User: The target is the immunity protein Imm1 from Cyanobacteriota.

Target sequence: MFISEFSVEDWQGNQNKGSVQPAREWQQIEIAINQLDGNHRTLVTLESEGETHMAIGGGEDKYLVYLTFDNEQFHYVVEPSNPNGDESLVVGGQVGIYPAKLCVDKDTAMKAAKTFAELGAMEKSVIWERDGVAEPV

Starting minibinder: MSSSKSKEKVKVEWVIILEDDEGEIFEIKLSNEYEGELTEEELEEIIERAKKAARRWWNFYRRHFDNFRNAKLTLILRVKEGDEEYEILVEEL

Co-folded model of the target and the binder:
């Protein structure tokens, strides 16, 4: 595994009683992402050395996914075929409003997460934007 | 260490406290378990990891939510070993 740790949530009102766990195998991350429900479990983070990390937020049918290598520039997974407009997601226990293109399905989120978790790389089979600008594949 | 059955696990809880722009308090508690007593060096490493994580959460909320634009961060470590519990104030931003 490229990543060393991951976090999961357990929101009860304004209190998140989550955990940080060693990342030993992909199945742990897959289970954590599958448990995202947009309510009590709304964010999974994948951690490595330095500032490099991925966040997978939301749940049910809509996910926000970003990756950063420096905690300054953020690479978002996008679904450009989504209609124009905004969507509501719960991420980190907070309701947020996001461009619909940033709200991807679970399969897309899983692909991005697996490639980063195992290899520390941006998955080439999904589309990325950095701060609203399309990135080369 | 995994060599001693008699040593208790030590629980370290990261208590990340965020105050939003309107003064509402949000608590993020992340638990970790360790085998046996923590050395001073191990505790220092845990503190540095906790600071990194807390600052990422703080920046995450400030970036994504308008009501956290000027959020305040407090980071406390709670260490539980058997019947003993103590806290360390690690950071305030």
């Amino acid at each position: 595994m490229f990543i060393s740790e991951f976090s999961v949530e357990d929101w009860q009102g304004n209190q998140n009683k989550g955990s940080v766990q060693p990342a030993r195998e992909w199945q742990q991350i897959e289970i954590a992402i599958n448990q995202l429900d947009g309510n009590h479990r709304t964010l999974v983070t994948l951690e490595s050395e330095g500032e490099t990390h991925m966040a997978i937020g939301g749940g049910e049918d809509k996910y926000l996914v970003y990756l950063t290598f420096d905690n300054e520039q953020f690479h978002y997974v996008v679904e450009p075929s989504n209609p124009n407009g905004d969507e509501s997601l719960v991420v980190g226990g907070q309701v947020g409003i996001y461009p619909a293109k940033l709200c991807v399905d679970k399969d897309t989120a899983m692909k991005a997460a697996k490639t980063f978790a195992e290899l520390g790389a941006m998955e080439k089979s999904v589309i990325w934007e950095r701060d609203g600008v399309a990135e080369p594949v | 260490m995994s060599s001693s059955k008699s040593k208790e696990k030590v629980k370290v809880e990261w208590v990340i406290i965020l105050e939003d722009d309107e003064g509402e308090i949000f608590e993020i508690k992340l638990s970790n378990e360790y085998e046996g007593e923590l050395t001073e060096e191990e505790l220092e490493e845990i503190i540095e990891r906790a600071k990194k994580a807390a600052r990422r959460w703080w920046n995450f909320y400030r970036r994504h939510f308008d009501n956290f634009r000027n959020a305040k961060l407090t980071l406390i470590l709670r260490v539980k070993e058997g019947d003993e519990e103590y806290e360390i104030l690690v950071e305030e931003l």

All structures and outcomes here come from computed predictions, not from measurements.

What does the binder mutation F68E do?

Expert: F68, in a binder loop, rests against target Q94. Predicted affinity decreases sharply with glutamate, and the mutant cannot be placed reliably on the target. A charged side chain probably cannot replace the ring's packing. The starting design remains the template, the best design so far, on which each mutant is built.

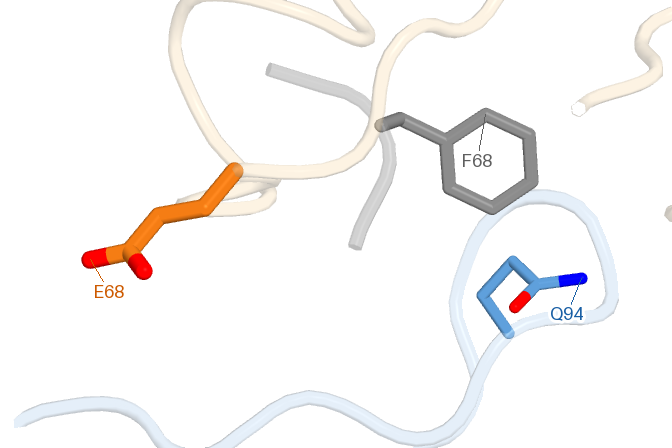
F68E overlaid on the earlier pose near target Q94, with the old side chain gray, the new one orange and target residues blue. Dashes in these pictures mark polar contacts in a single prediction; the text goes by what most predictions agree on, which may be fewer bonds.

User: What about R49Y, in the binder's first helix?

Expert: R49 forms a salt bridge with target E5. Computed binding goes down, so arginine stays. No dependable pose emerges, but a plausible cause is that neutral tyrosine cannot supply that charge pairing.

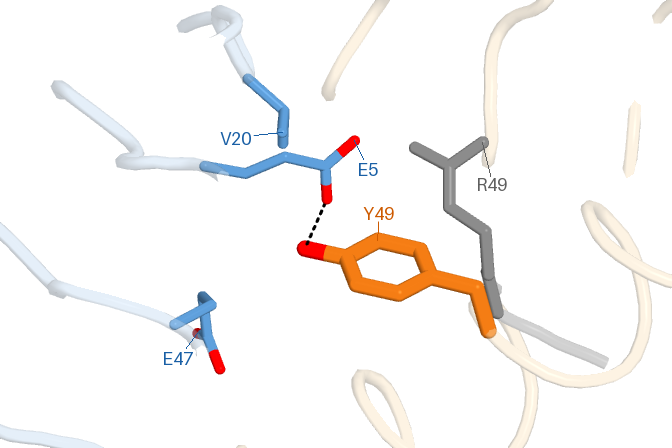
R49Y with target E5, V20 and E47.

User: How does W57R, further along that helix, fare?

Expert: W57 lies against target L43. Predicted affinity increases greatly, and this mutant becomes the template. R57 hydrogen-bonds to target S7, which binder L30 now touches too, while binder S31 and N32 gain hydrogen bonds to the backbone of target V20. Replacing a bulky ring with a flexible polar side chain may let the binder's second strand pair further along the target's strand.

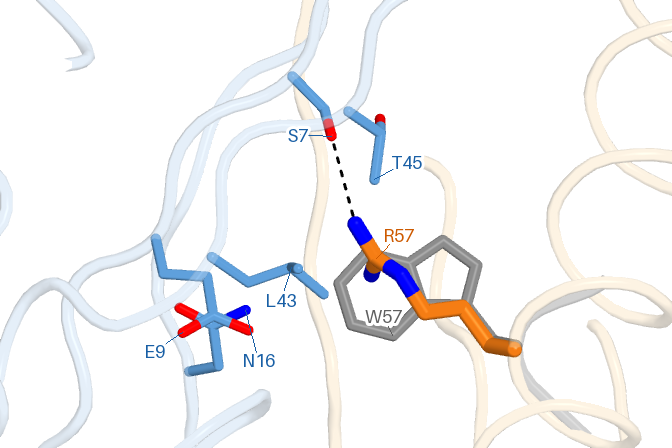
W57R among target S7, E9, N16, L43 and T45.

User: And R63K, in the same helix?

Expert: R63 hydrogen-bonds to target Y66 and leans on target F74. Lysine is expected to reduce affinity and is not kept. It still touches F74 and adds a salt bridge to target D131, while binder H64 switches its hydrogen bond from target Y98 to Y76. These exchanges do not clearly explain the decline.

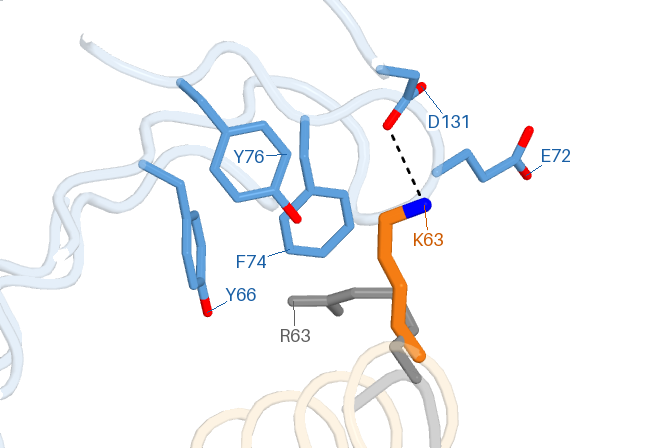
R63K with target Y66, E72, F74, Y76 and D131.

User: What happens with R63M?

Expert: The same arginine contacts, to target Y66 and F74, are at stake. Methionine is predicted to be tolerated, with no gain to carry forward. It retains only the F74 contact, suggesting that neither the charge nor the hydrogen bond is essential.

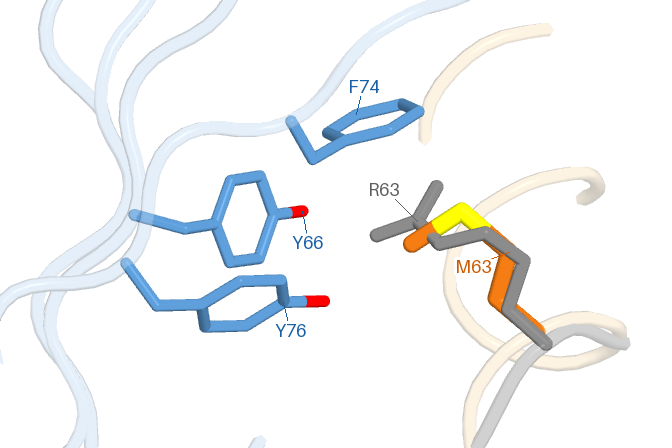
R63M beside target Y66, F74 and Y76.

User: How does F68H compare with the template?

Expert: F68 still sits against target Q94. Histidine is predicted to be severely damaging, so phenylalanine stays. The complex has no trustworthy arrangement, and a smaller, more polar ring is apparently a poor substitute here.

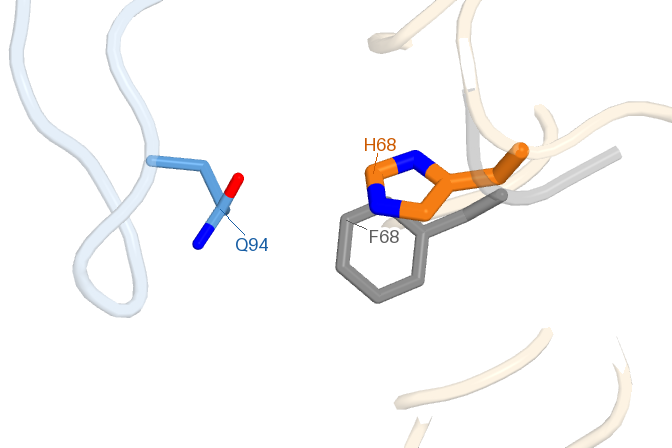
F68H next to target Q94.

User: What is the effect of R49K?

Expert: R49 pairs with the charge of target E5. Computed binding holds about level, and the template is unchanged. Lysine preserves the salt bridge, although binder L30 loses contact with target S7. Taken with the tyrosine result, this suggests that positive charge is what position 49 needs.

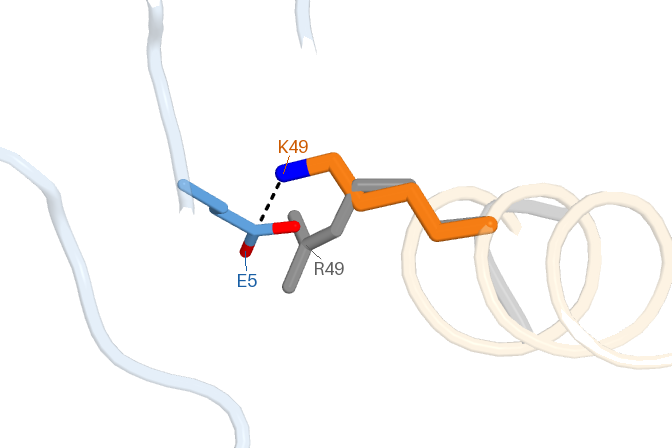
R49K next to target E5.

User: What about I28V, in the binder's second strand?

Expert: I28 nestles against target W11 and N16. Predicted affinity decreases, and the mutation is dropped. Valine touches both residues but, being a carbon smaller, may fill the space less well. Binder R57 also trades its hydrogen bond to target S7 for a salt bridge with target E9, so the cause may not be purely local.

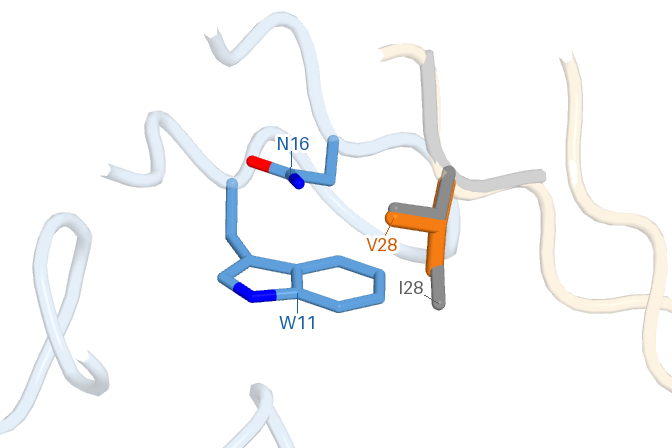
I28V with target W11 and N16.

User: Back in the helix, what does F60L do?

Expert: F60 contacts target Y66 and V91. Computed binding goes up, making this mutant the new template. Leucine touches target L43 and Y66, and binder F65 picks up target V91. Binder R63 exchanges its hydrogen bond to target Y66 for a salt bridge to target D131, binder H64 bonds to target Y76 instead of Y98, and binder R56 loses contact with target E51. The smaller hydrophobic side chain may help the helix settle into this patch.

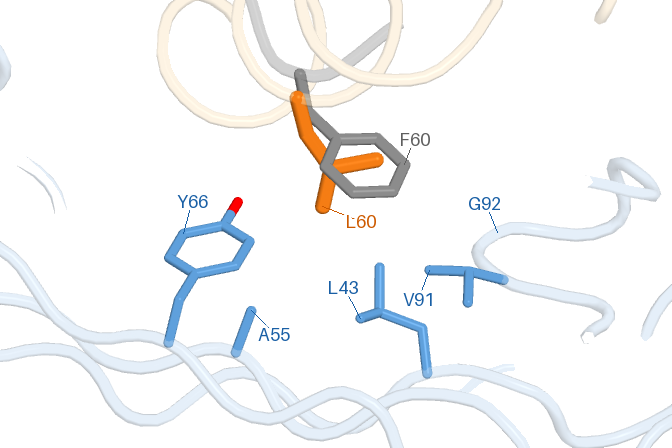
F60L among target L43, A55, Y66, V91 and G92.

User: How does R63L fare on this template?

Expert: R63 now engages target F74 and D131. Predicted affinity is essentially unchanged, so arginine remains. Leucine keeps the F74 contact without the salt bridge. Binder H64 regains its bond to target Y98, while binder R49 and L60 lose packing against target E5 and L43, respectively. The D131 pairing looks dispensable.

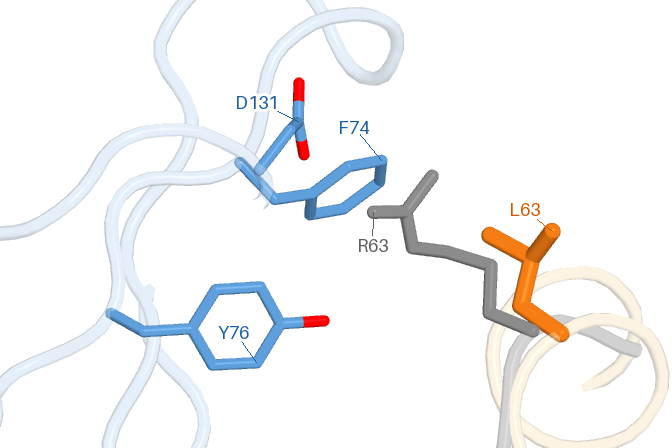
R63L beside target F74, Y76 and D131.

User: And F65Y, in the loop after the helix?

Expert: F65 lies across target V91, Q94, V95 and G96. Tyrosine is predicted to be tolerated but is not adopted. On the target, it touches Q94 and G96 and hydrogen-bonds to Y98 and the backbones of V91 and Q94. Those bonds may merely offset the reduced packing and the cost of taking a hydroxyl out of water.

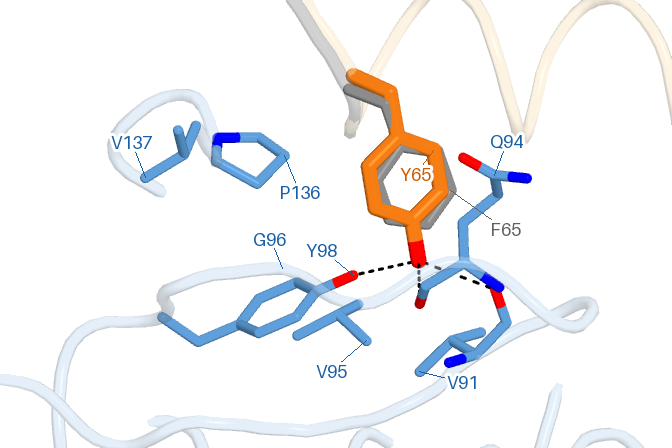
F65Y with target residues including V91, Q94, V95, G96 and Y98.

User: What comes of F68Q?

Expert: The F68 ring again meets target Q94. Computed binding goes down steeply, and the mutant is set aside. No reliable binding geometry is found. Since glutamate, histidine and glutamine all fare badly, the hydrophobic ring may support the binder's loop as well as touch the target.

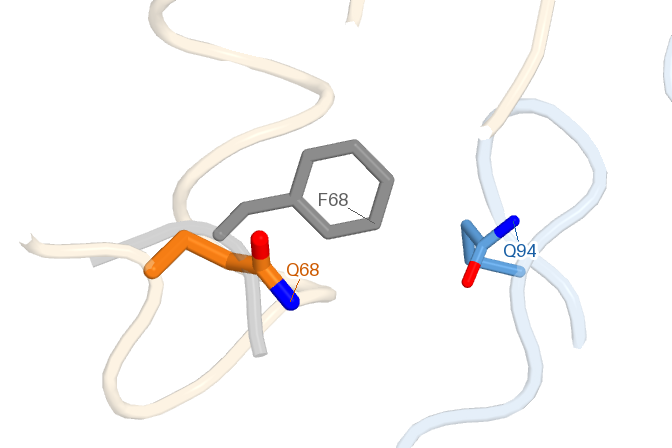
F68Q overlaid on the earlier pose near target Q94.

User: What about R56H, in the helix?

Expert: On the target, R56 forms a salt bridge with E47, hydrogen-bonds to H53 and the G50 backbone, and rests on H53. Histidine is expected to enhance affinity and joins the template. It hydrogen-bonds to target E47, E51 and H53 and fits against target E51, H53 and N71. Binder K52 gains bonds to the target backbone at S48 and G50, as binder N59 does at N71. A compact polar ring probably lets the helix sit more snugly, outweighing the lost salt bridge.

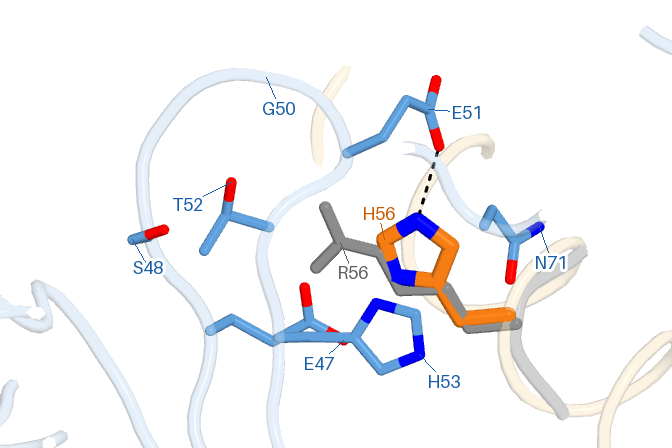
R56H among target E47, S48, G50, E51, T52, H53 and N71.

User: How does F26Y, in the second strand, turn out?

Expert: F26 touches target N14 and Q94. Predicted affinity stays about the same, and the template keeps phenylalanine. Tyrosine holds both contacts and also reaches target W11, so the shared ring likely does most of the work.

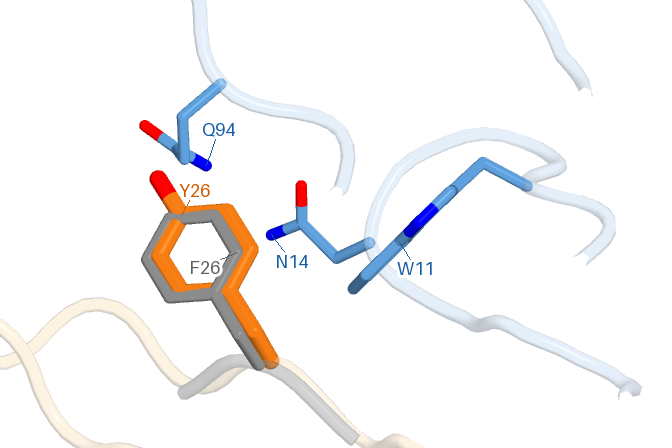
F26Y with target W11, N14 and Q94.

User: What does W58L do?

Expert: W58, in the binder's helix, has no persistent contact with the target. Computed binding hardly moves, and the mutation is not retained. Leucine makes no lasting contact either, which fits a position outside the interface, though binder S31 loses a hydrogen bond to the backbone of target G18.

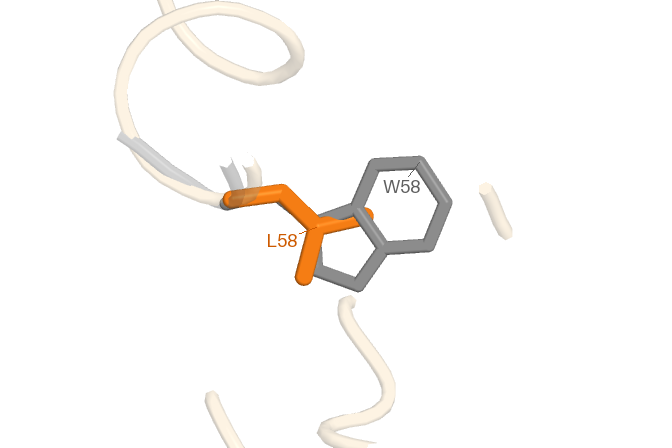
W58L, with no target residue near enough to be drawn.

User: And K29Y, in the second strand?

Expert: K29 pairs backbone to backbone with target N16 and G18. The mutation is predicted to be neutral, leaving the template as it is. The pairing survives, presumably because it needs no particular side chain. Tyrosine adds contact with target K17 and binder E27 bonds to target Q15, while binder L30 slips off target S7.

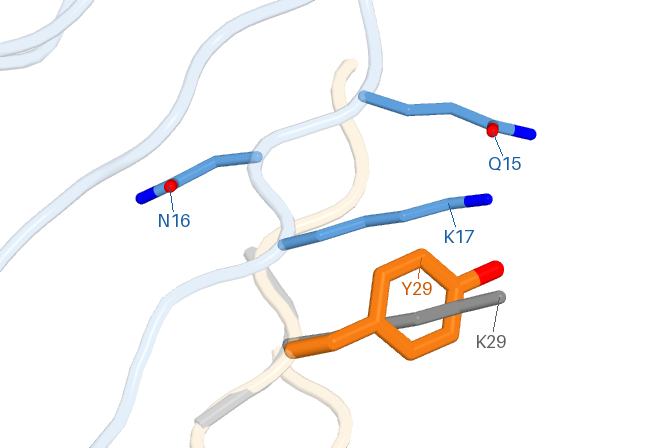
K29Y alongside target Q15, N16 and K17.

User: What does R63M do now that the binder has L60 and H56?

Expert: Here R63 touches target F74, pairs with target D131 and hydrogen-bonds to the backbone of target E72. Predicted affinity shows no real change, so arginine stays. Methionine lies against target Y66 and F74. Binder L60 and H64 gain contacts with target V91 and Y98, perhaps balancing those that binder I25 and N59 lose with target N14 and N71.

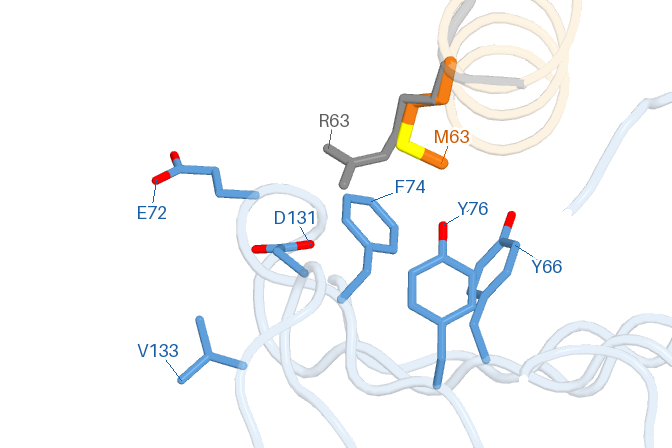
R63M among target Y66, E72, F74, Y76, D131 and V133.

User: Which design is best overall?

Expert: The template carrying R56H+W57R+F60L. Its predicted affinity is far above that of the start, with W57R the largest step, and its interface is modelled with confidence.

Final sequence: MSSSKSKEKVKVEWVIILEDDEGEIFEIKLSNEYEGELTEEELEEIIERAKKAARHRWNLYRRHFDNFRNAKLTLILRVKEGDEEYEILVEEL

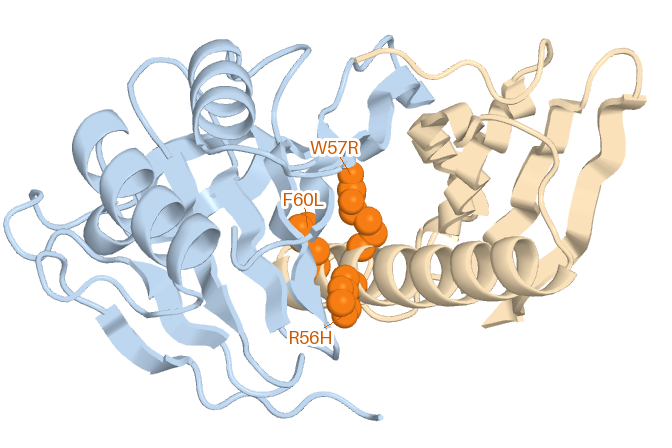
The whole final complex, with the target pale blue, the binder pale orange and the side chains of R56H+W57R+F60L as orange spheres.

User: What does this target want from a binder?

Expert: The predictions favor a binder strand whose residues 27, 29 and 31 pair with the backbone of target N14, N16, G18 and V20. On that strand, isoleucine is preferred to valine at 28, while 26 accepts phenylalanine or tyrosine and 29 accepts lysine or tyrosine.

Along the binder's helix, they favor a positive charge at 49 for target E5, histidine at 56 for target E47, E51 and H53, arginine at 57 for target S7, and leucine at 60 for target L43 and Y66. Binder position 63 can cover target F74 with arginine, methionine or leucine. In the following loop, phenylalanine or tyrosine at 65 and phenylalanine at 68 suit the surface around target Q94.

They argue against tyrosine at binder position 49, tryptophan at 57, lysine at 63 and polar replacements at 68. Extra hydrogen bonds or salt bridges alone do not guarantee higher predicted affinity: each gain here comes with a smaller or more flexible helix side chain and new contacts elsewhere in the interface.